The target is a NadR/Ttd14 AAA domain-containing protein from Hymenobacter, possibly a single domain of it.

Target sequence: MDTLPVTNSSDSTPHAPVRVVLLGAESTGKTTLCQALAAAYSTAWVPEYGRQLTEEKMGALTFADHLHIAQRHRELEDELAAQARQFLFVDTNAITTALYSYYYYQRCDPALLQLARDCRTRYAHTVVCQPSIPFEADGWRGPEALRNVQQGTTLMQLDLLGIPYTCVDGSVDERVRQVRALLG

Starting 64-residue minibinder: DAIERFKELFRKKVVPSDDIDFDELLEKMEENPDAIEIEEDDDGNLSFLINWKKLEDLLEELEQ

Modelled complex:
């Protein structure tokens, strides 16, 4: 008589990590917070794919590079999820990549737009990093209005996609505490 | 309509600034169709893509 295990999968059910994505304008400390959270939870984090390439090319990515970046970033998320414990912290997603495609090329590949819409279901938590310092001439050279619009339009996109989010502010340590309170 | 919904969300989500009159900015964006791309998906949901480069140009005009 073969002895198949009763499907006691509740004890051995695969538990994909809870994905937590960090969004926010360039100077809001997303990457630093992402690294700090990964350390605090002893888990993996997903760096922004193509950030180094964008810097090396001084913003001269081709139109097709934007779709490729978003596709590769999603693949890295899936690869690193296998190494994650409980949570996977993700530095940005396809929503931001789609906005950059529009900035550089005034249009966006329909496949990239679909990846941005798929973000509605990929992440259990979306955390938005607020600027931690009131506007001063502290490395930001544009007007306060431009920074506020860039940050606000990110929030508008989340609302239009039906993605709930939590804003965090303050020091890195304060933001880690705010995320811990969110995650339980 | 989509433009009015965009303007409503903008006022709700964008932190006001003393540098720029946002009502004037929104009027300029409406007059410049390249500044906002509005799409409707198969389910009738609207999405907005903001042309940050065009927005930057409009903000510079308002500062003068």
């Amino acid at each position: 008589m073969d002895t198949l295990p009763v499907t006691n999968s509740s004890d051995s059910t695969p538990h994909a990590p809870v994905r937590v994505v960090l969004l926010g304008a360039e100077s809001t400390g997303k990457t630093t917070l992402c690294q700090a959270l990964a350390a605090a939870y002893s888990t993996a984090w997903v760096p922004e794919y193509g950030r180094q390439l964008t810097e090396e090319k001084m913003g001269a990515l081709t139109f097709a590079d934007h779709l490729h970046i978003a596709q590769r970033h999603r693949e890295l998320e899936d690869e690193l999820a296998a190494q994650a414990r409980q949570f996977l912290f993700v530095d940005t997603n396809a929503i931001t990549t789609a906005l950059y495609s529009y900035y550089y090329y005034q249009r966006c590949d329909p496949a990239l737009l679909q990846l941005a819409r798929d973000c509605r279901t990929r992440y259990a938590h979306t955390v938005v990093c607020q600027p931690s310092i009131p506007f001063e001439a502290d490395g930001w050279r544009g007007p306060e209005a431009l920074r506020n619009v860039q940050q606000g339009t990110t929030l508008m996109q989340l609302d239009l996609l039906g993605i709930p989010y939590t804003c965090v502010d303050g020091s890195v340590d304060e933001r880690v505490r705010q995320v811990r309170a969110l995650l339980g | 309509d989509a433009i009015e919904r965009f303007k409503e969300l903008f006022r709700k989500k964008v932190v006001p600034s003393d540098d720029i009159d946002f009502d004037e900015l929104l009027e300029k964006m409406e007059e410049n169709p390249d500044a906002i791309e509005i799409e409707e998906d198969d389910d009738g949901n609207l999405s907005f893509l903001i042309n940050w480069k065009k927005l930057e140009d409009l903000l510079e005009e308002l500062e003068q």

The site is largely helical. It runs from target Ala145 through Val149 and Met156 to Leu160, with Tyr102 and Tyr103 alongside. Residues numbered above 64 belong to the target, and all others named here belong to the binder. All structures and outcomes are computational estimates, and none has been measured. Each design edits the template, the best design so far.

## Design 1

Methionine in place of Phe6 accompanies tyrosine in place of Asp19. Phe6 rests on target Met156, while Asp19, in a loop, has no regular partner. The design scores far below the template. It cannot be placed reliably on the target, so contacts offer no explanation.

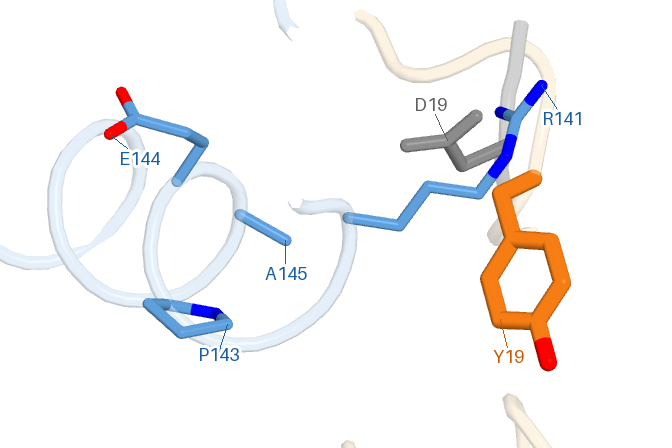
Tyrosine (orange) in place of Asp19 (gray), near target Pro143, Glu144 and Ala145 (blue). Only one of the repeated predictions is pictured each time, with dashes for its possible hydrogen bonds; a bond that most other predictions lack is treated as absent in the text.

## Design 2

This design has alanine in place of Phe6, lysine in place of Leu25, proline in place of Asp34 and arginine in place of Glu63. Only Phe6 consistently touches the target. The result ranks much worse, with an uncertain position. Losing the ring against Met156 is one possible cause.

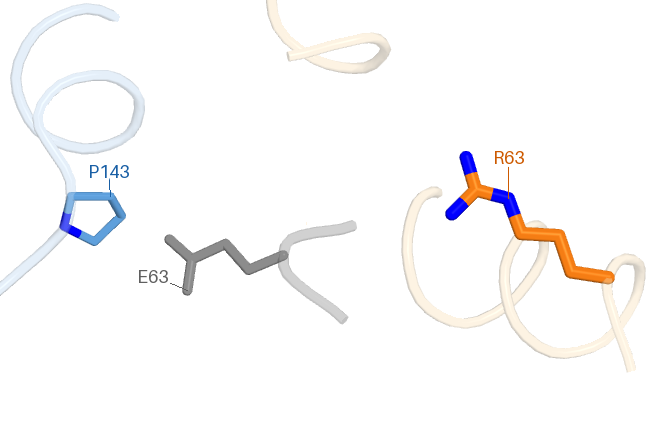
Arginine in place of Glu63, overlaid on the template's pose near target Pro143.

## Design 3

Tyrosine in place of Asp19 returns, with glycine in place of Arg5, which grazes target Leu160. The pair ranks worse and has no dependable placement. Glycine may destabilize the binder's first helix, though the tyrosine could also contribute.

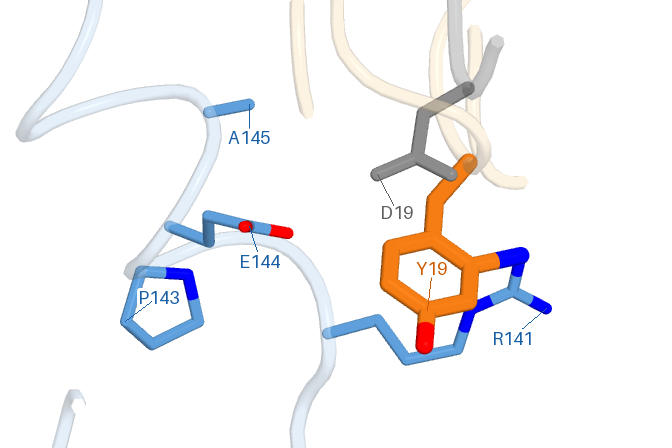
Tyrosine in place of Asp19, near target Arg141, Glu144 and Ala145.

## Design 4

The edits are proline in place of Val15, whose backbone hydrogen-bonds to target Asn148, and lysine in place of Leu49, a strand residue against Tyr102 and Leu113. Together they are predicted to strengthen binding greatly, and both enter the template.

Pro15 keeps the bond and packs against Asn148 and Gln151, while Lys49 retains only Tyr102. Pro16 gains a backbone bond to Asn148 and Leu46 reaches Leu160, although Ile50 leaves Thr153 and Trp52 leaves Leu99. Consecutive prolines may stiffen the loop in a useful shape, but neither edit is tested alone.

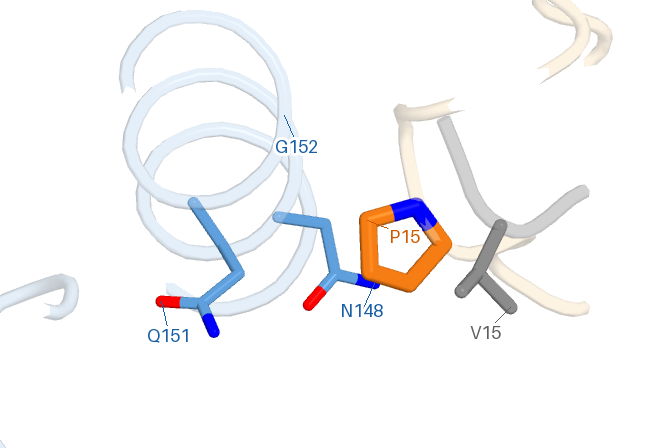
Proline in place of Val15, beside target Asn148, Gln151 and Gly152.

## Design 5

Methionine in place of Trp52 alters the start of the binder's third helix, where tryptophan contacts target Tyr103, Leu146 and Gln150. The design scores above the template and replaces it. Met52 keeps those contacts and a backbone hydrogen bond with Tyr103, and adds Tyr104. A flexible hydrophobic chain probably fits here better than a rigid ring.

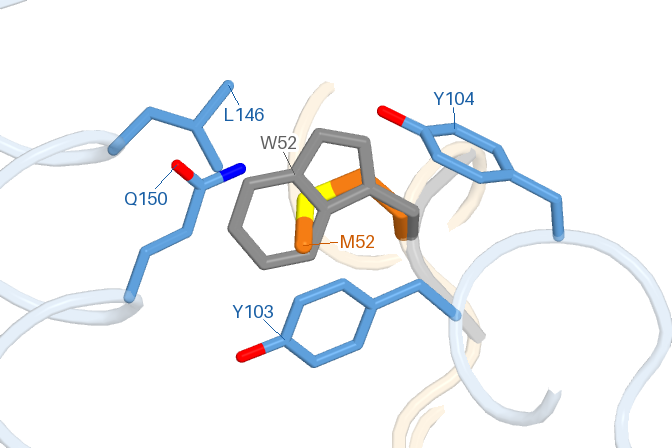
Methionine in place of Trp52, among target Tyr103, Tyr104, Leu146 and Gln150.

## Design 6

Tyrosine in place of Ser17 and asparagine in place of Ile50 join methionine in place of Leu59 and tryptophan in place of Glu63. Ser17 touches target Ala145, Ile50 meets Tyr103, Leu59 covers Ala145 and Leu146, and Glu63 brushes Pro143. The combination ranks far worse, without a reliable pose. Loop crowding and lost hydrophobic packing are both plausible causes.

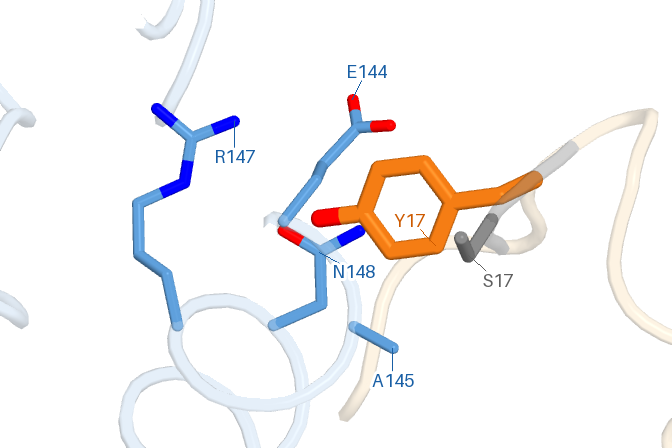
Tyrosine in place of Ser17, overlaid on the template's pose near target Glu144, Ala145 and Asn148.

## Design 7

Glutamine in place of Leu46 changes a strand residue lying against target Leu160. This edit is predicted to weaken binding sharply, and the binder's position becomes uncertain. A polar amide likely cannot replace the hydrophobic contact between two leucines.

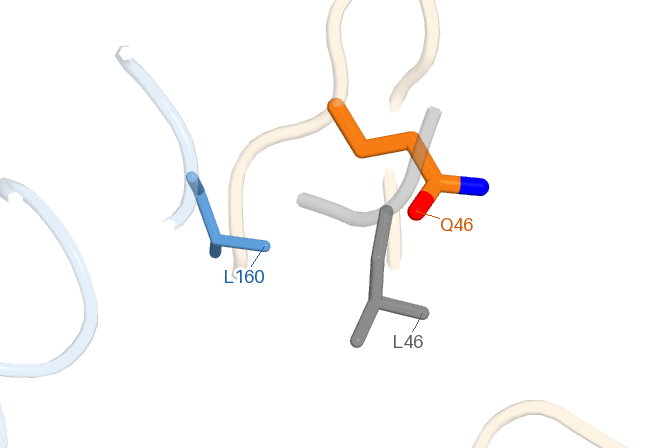
Glutamine in place of Leu46, overlaid on the template's pose beside target Leu160.

## Design 8

This design combines methionine in place of Phe6, serine in place of Pro16, aspartate in place of Ser17 and leucine in place of Phe48. The first three originals contact target Met156, Asn148 and Ala145 respectively, and Phe48 spans Thr153, Met156 and Leu160. It scores far below the template.

Leu48 keeps its partners and adds Gln157, but Met6 and Asp17 only skim the target, and Ser16 loses the Asn148 bond. Looser helix and loop contacts may outweigh the gain.

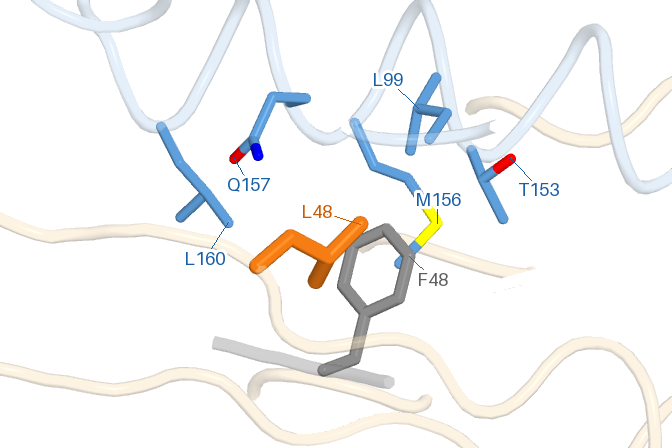
Leucine in place of Phe48, near target Thr153, Met156, Gln157 and Leu160.

## Design 9

Leucine in place of Phe48 recurs with valine in place of Ile20, leucine in place of Asn51 and phenylalanine in place of Glu56. The latter three originals touch target Ala145, Gln106 and Leu146 respectively. The design ranks much worse.

Phe56 packs broadly, but the binder shifts, Leu48 misses Thr153, and Met52 loses its backbone bond with Tyr103. The added bulk may displace the third helix.

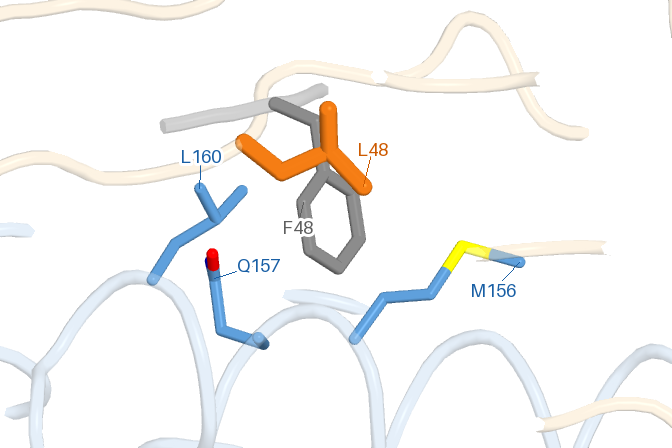
Leucine in place of Phe48, with the template overlaid on the new pose, near target Met156, Gln157 and Leu160.

## Design 10

Glycine in place of Ser17 removes a small side chain resting on target Ala145. Predicted binding weakens greatly, and no dependable pose emerges. Glycine's backbone freedom may leave the loop too mobile.

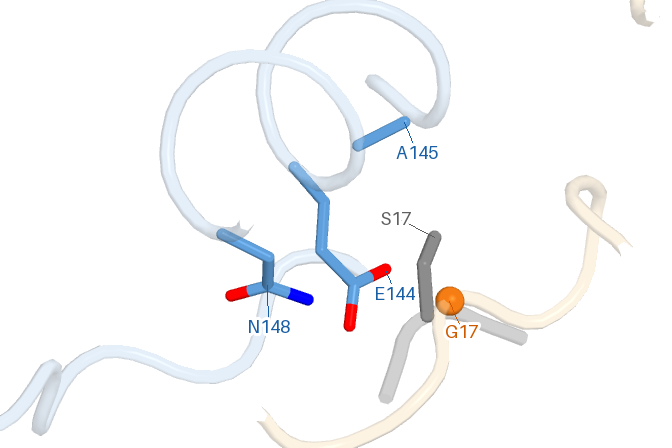
Glycine in place of Ser17, near target Glu144, Ala145 and Asn148.

## Design 11

Phenylalanine in place of Met52 comes with methionine in place of Glu63. Met52 lies against target Tyr103 and Tyr104, and Glu63 just reaches Pro143. The pair scores below the template. Met63 finds Trp140 and Gly142, but Phe52 loses Tyr104, Leu146 and the backbone bond, again suggesting that a ring fits less well.

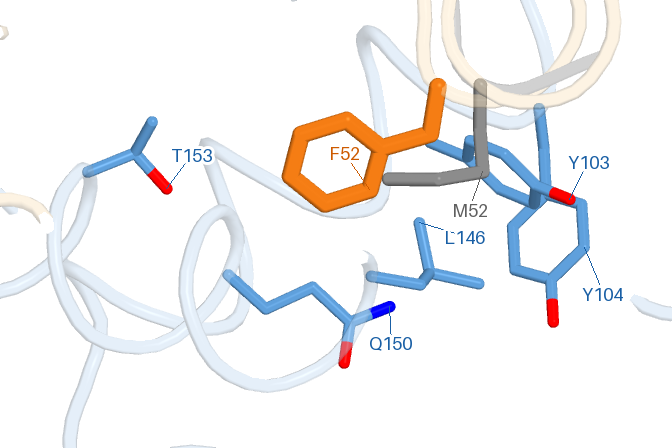
Phenylalanine in place of Met52, among target Tyr103, Tyr104, Leu146 and Gln150.

## Design 12

The sole edit is arginine in place of Lys13. The lysine lies along target Gly152, Leu155 and Met156, forms a salt bridge with Asp159 and hydrogen-bonds to Tyr165. The design ranks about level with the template, which stays. Arginine reproduces these contacts, so either long, positive side chain appears adequate.

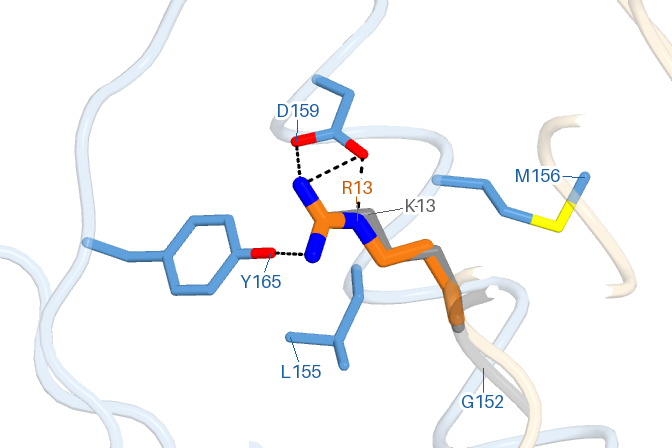
Arginine in place of Lys13, beside target Met156, Asp159 and Tyr165.

## Design 13

Methionine in place of both Phe6 and Phe48 joins glutamate in place of Lys13 and aspartate in place of Glu56. The first three originals share target Met156, and Glu56 touches Leu146. The result scores far below the template and cannot be positioned with confidence. Repulsion between Glu13 and Asp159 is plausible but is not isolated.

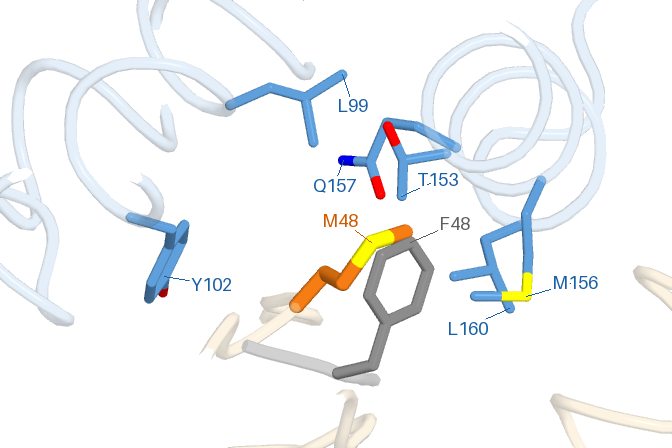
Methionine in place of Phe48, near target Thr153, Met156 and Leu160.

## Design 14

Arginine in place of Lys13 returns with asparagine in place of Lys53, isoleucine in place of Leu59 and methionine in place of Glu63. Lys53 has no lasting target contact, Leu59 covers Ala145 and Leu146, and Glu63 grazes Pro143. The design ranks better and becomes the template.

Asn53 reaches Tyr104, Ile59 and Met63 both pack against Pro143, and Asp19 gains hydrogen bonds to the backbone of Glu144 and Ala145. Since Arg13 alone is neutral, the gain probably involves the third-helix edits.

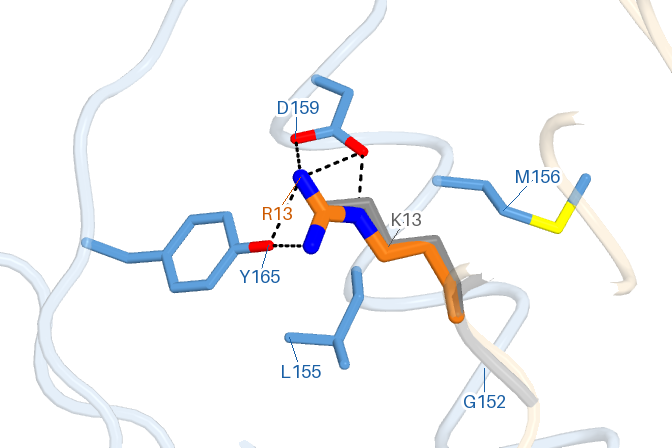
Arginine in place of Lys13, near target Leu155, Asp159 and Tyr165.

## Design 15

Valine in place of Phe6 and isoleucine in place of Phe22 replace one ring on target Met156 and another on Ala145 and Val149. The design ranks far worse, despite new polar contacts elsewhere. Val6 hardly reaches Met156 and Ile22 loses steady contact, suggesting that these branched side chains are too short.

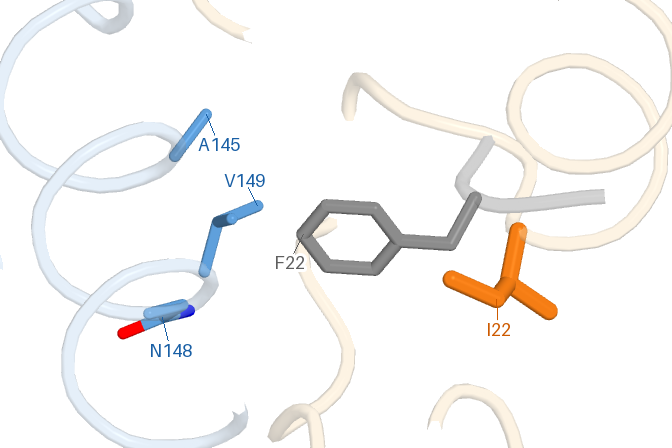
Isoleucine in place of Phe22, near target Ala145, Asn148 and Val149.

## Design 16

Proline in place of Leu46 revisits the contact with target Leu160. The edit is predicted to weaken binding. Pro46 still meets Leu160, now joined by Asn45, so contacts do not explain the decline. Proline, lacking a backbone NH, may disturb the strand.

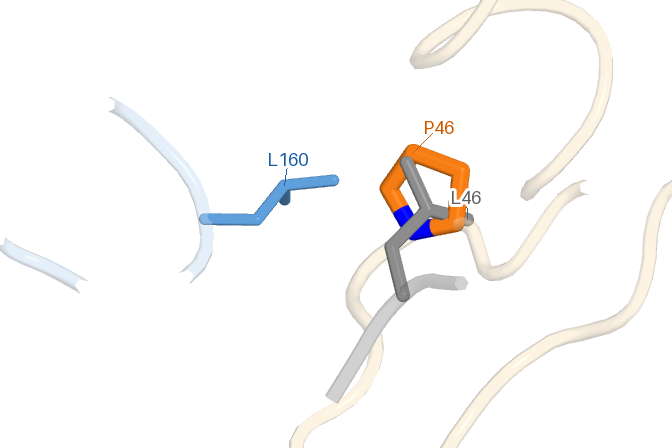
Proline in place of Leu46, beside target Leu160.

## Design 17

Tyrosine in place of Arg13 changes the partner of target Asp159 and Tyr165. This design scores below the template. Tyr13 preserves the packing and hydrogen-bonds to Asp159, but the salt bridge and Tyr165 bond disappear, and Phe10 leaves Met156. Positive charge appears to matter here.

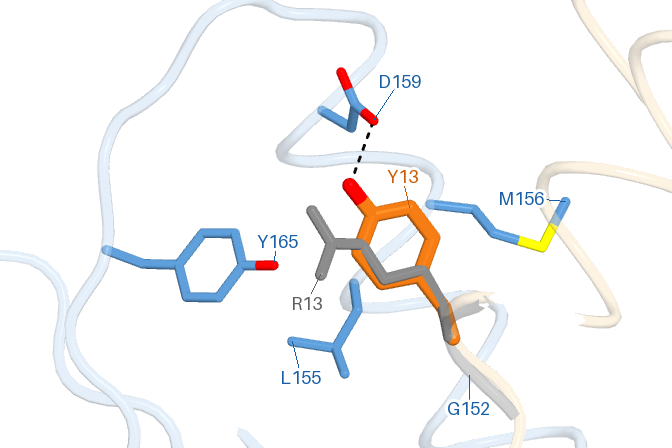
Tyrosine in place of Arg13, near target Met156, Asp159 and Tyr165.

## Design 18

Tyrosine in place of Phe10 accompanies tryptophan in place of Pro15. Phe10 contacts target Val149 and Met156, and Pro15 meets Asn148 and Gln151. The pair ranks much worse, leaving the pose unresolved. A buried hydroxyl or a bulkier, less constrained loop could be responsible.

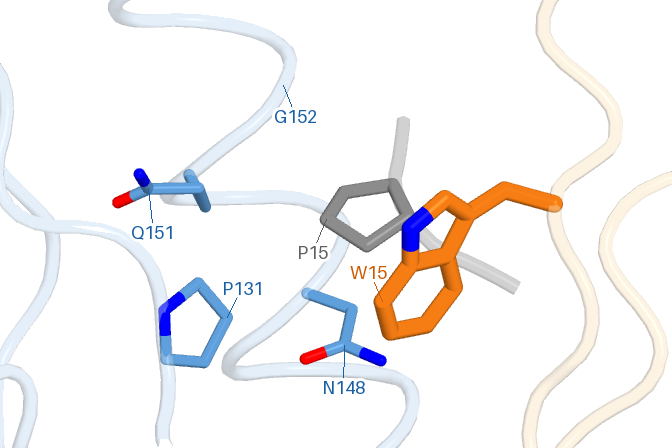
Tryptophan in place of Pro15, overlaid on the template's pose near target Asn148 and Gln151.

## What the predictions favor

Design 14 is the best overall, ranking far above the start with a confidently predicted interface. It carries Arg13, Pro15, Lys49, Met52, Asn53, Ile59 and Met63.

Final sequence: DAIERFKELFRKRVPPSDDIDFDELLEKMEENPDAIEIEEDDDGNLSFKINMNKLEDLIEELMQ

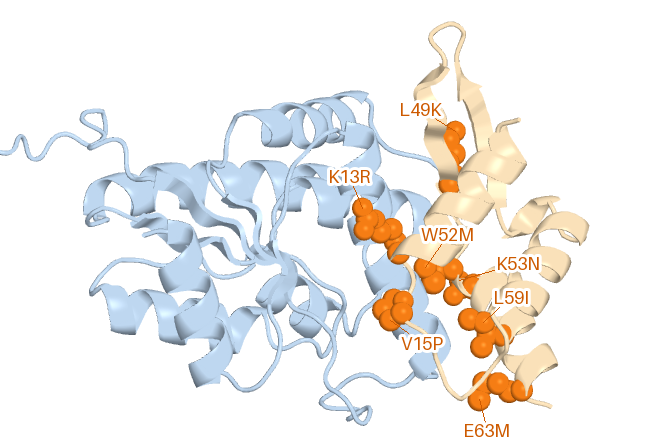
The final complex, with the target pale blue, the binder pale orange and side chains that differ from the start as orange spheres.

The predictions favor hydrophobic cover for target Val149, Met156 and Leu160, supplied by binder Phe6, Phe10, Phe22, Phe48 and Leu46, though only the leucine is tested alone. They also favor lysine or arginine at position 13, facing Asp159, and flexible methionine at 52, against Tyr103 and Tyr104. Combined edits support prolines at 15 and 16 beside Asn148, and hydrophobic residues at 59 and 63 beside Pro143.

They disfavor glutamine or proline at 46, glycine in place of Ser17, and aromatic rings at 13 or 52. Every design that replaces one of those phenylalanines also ranks far worse, so the predictions support keeping these rings.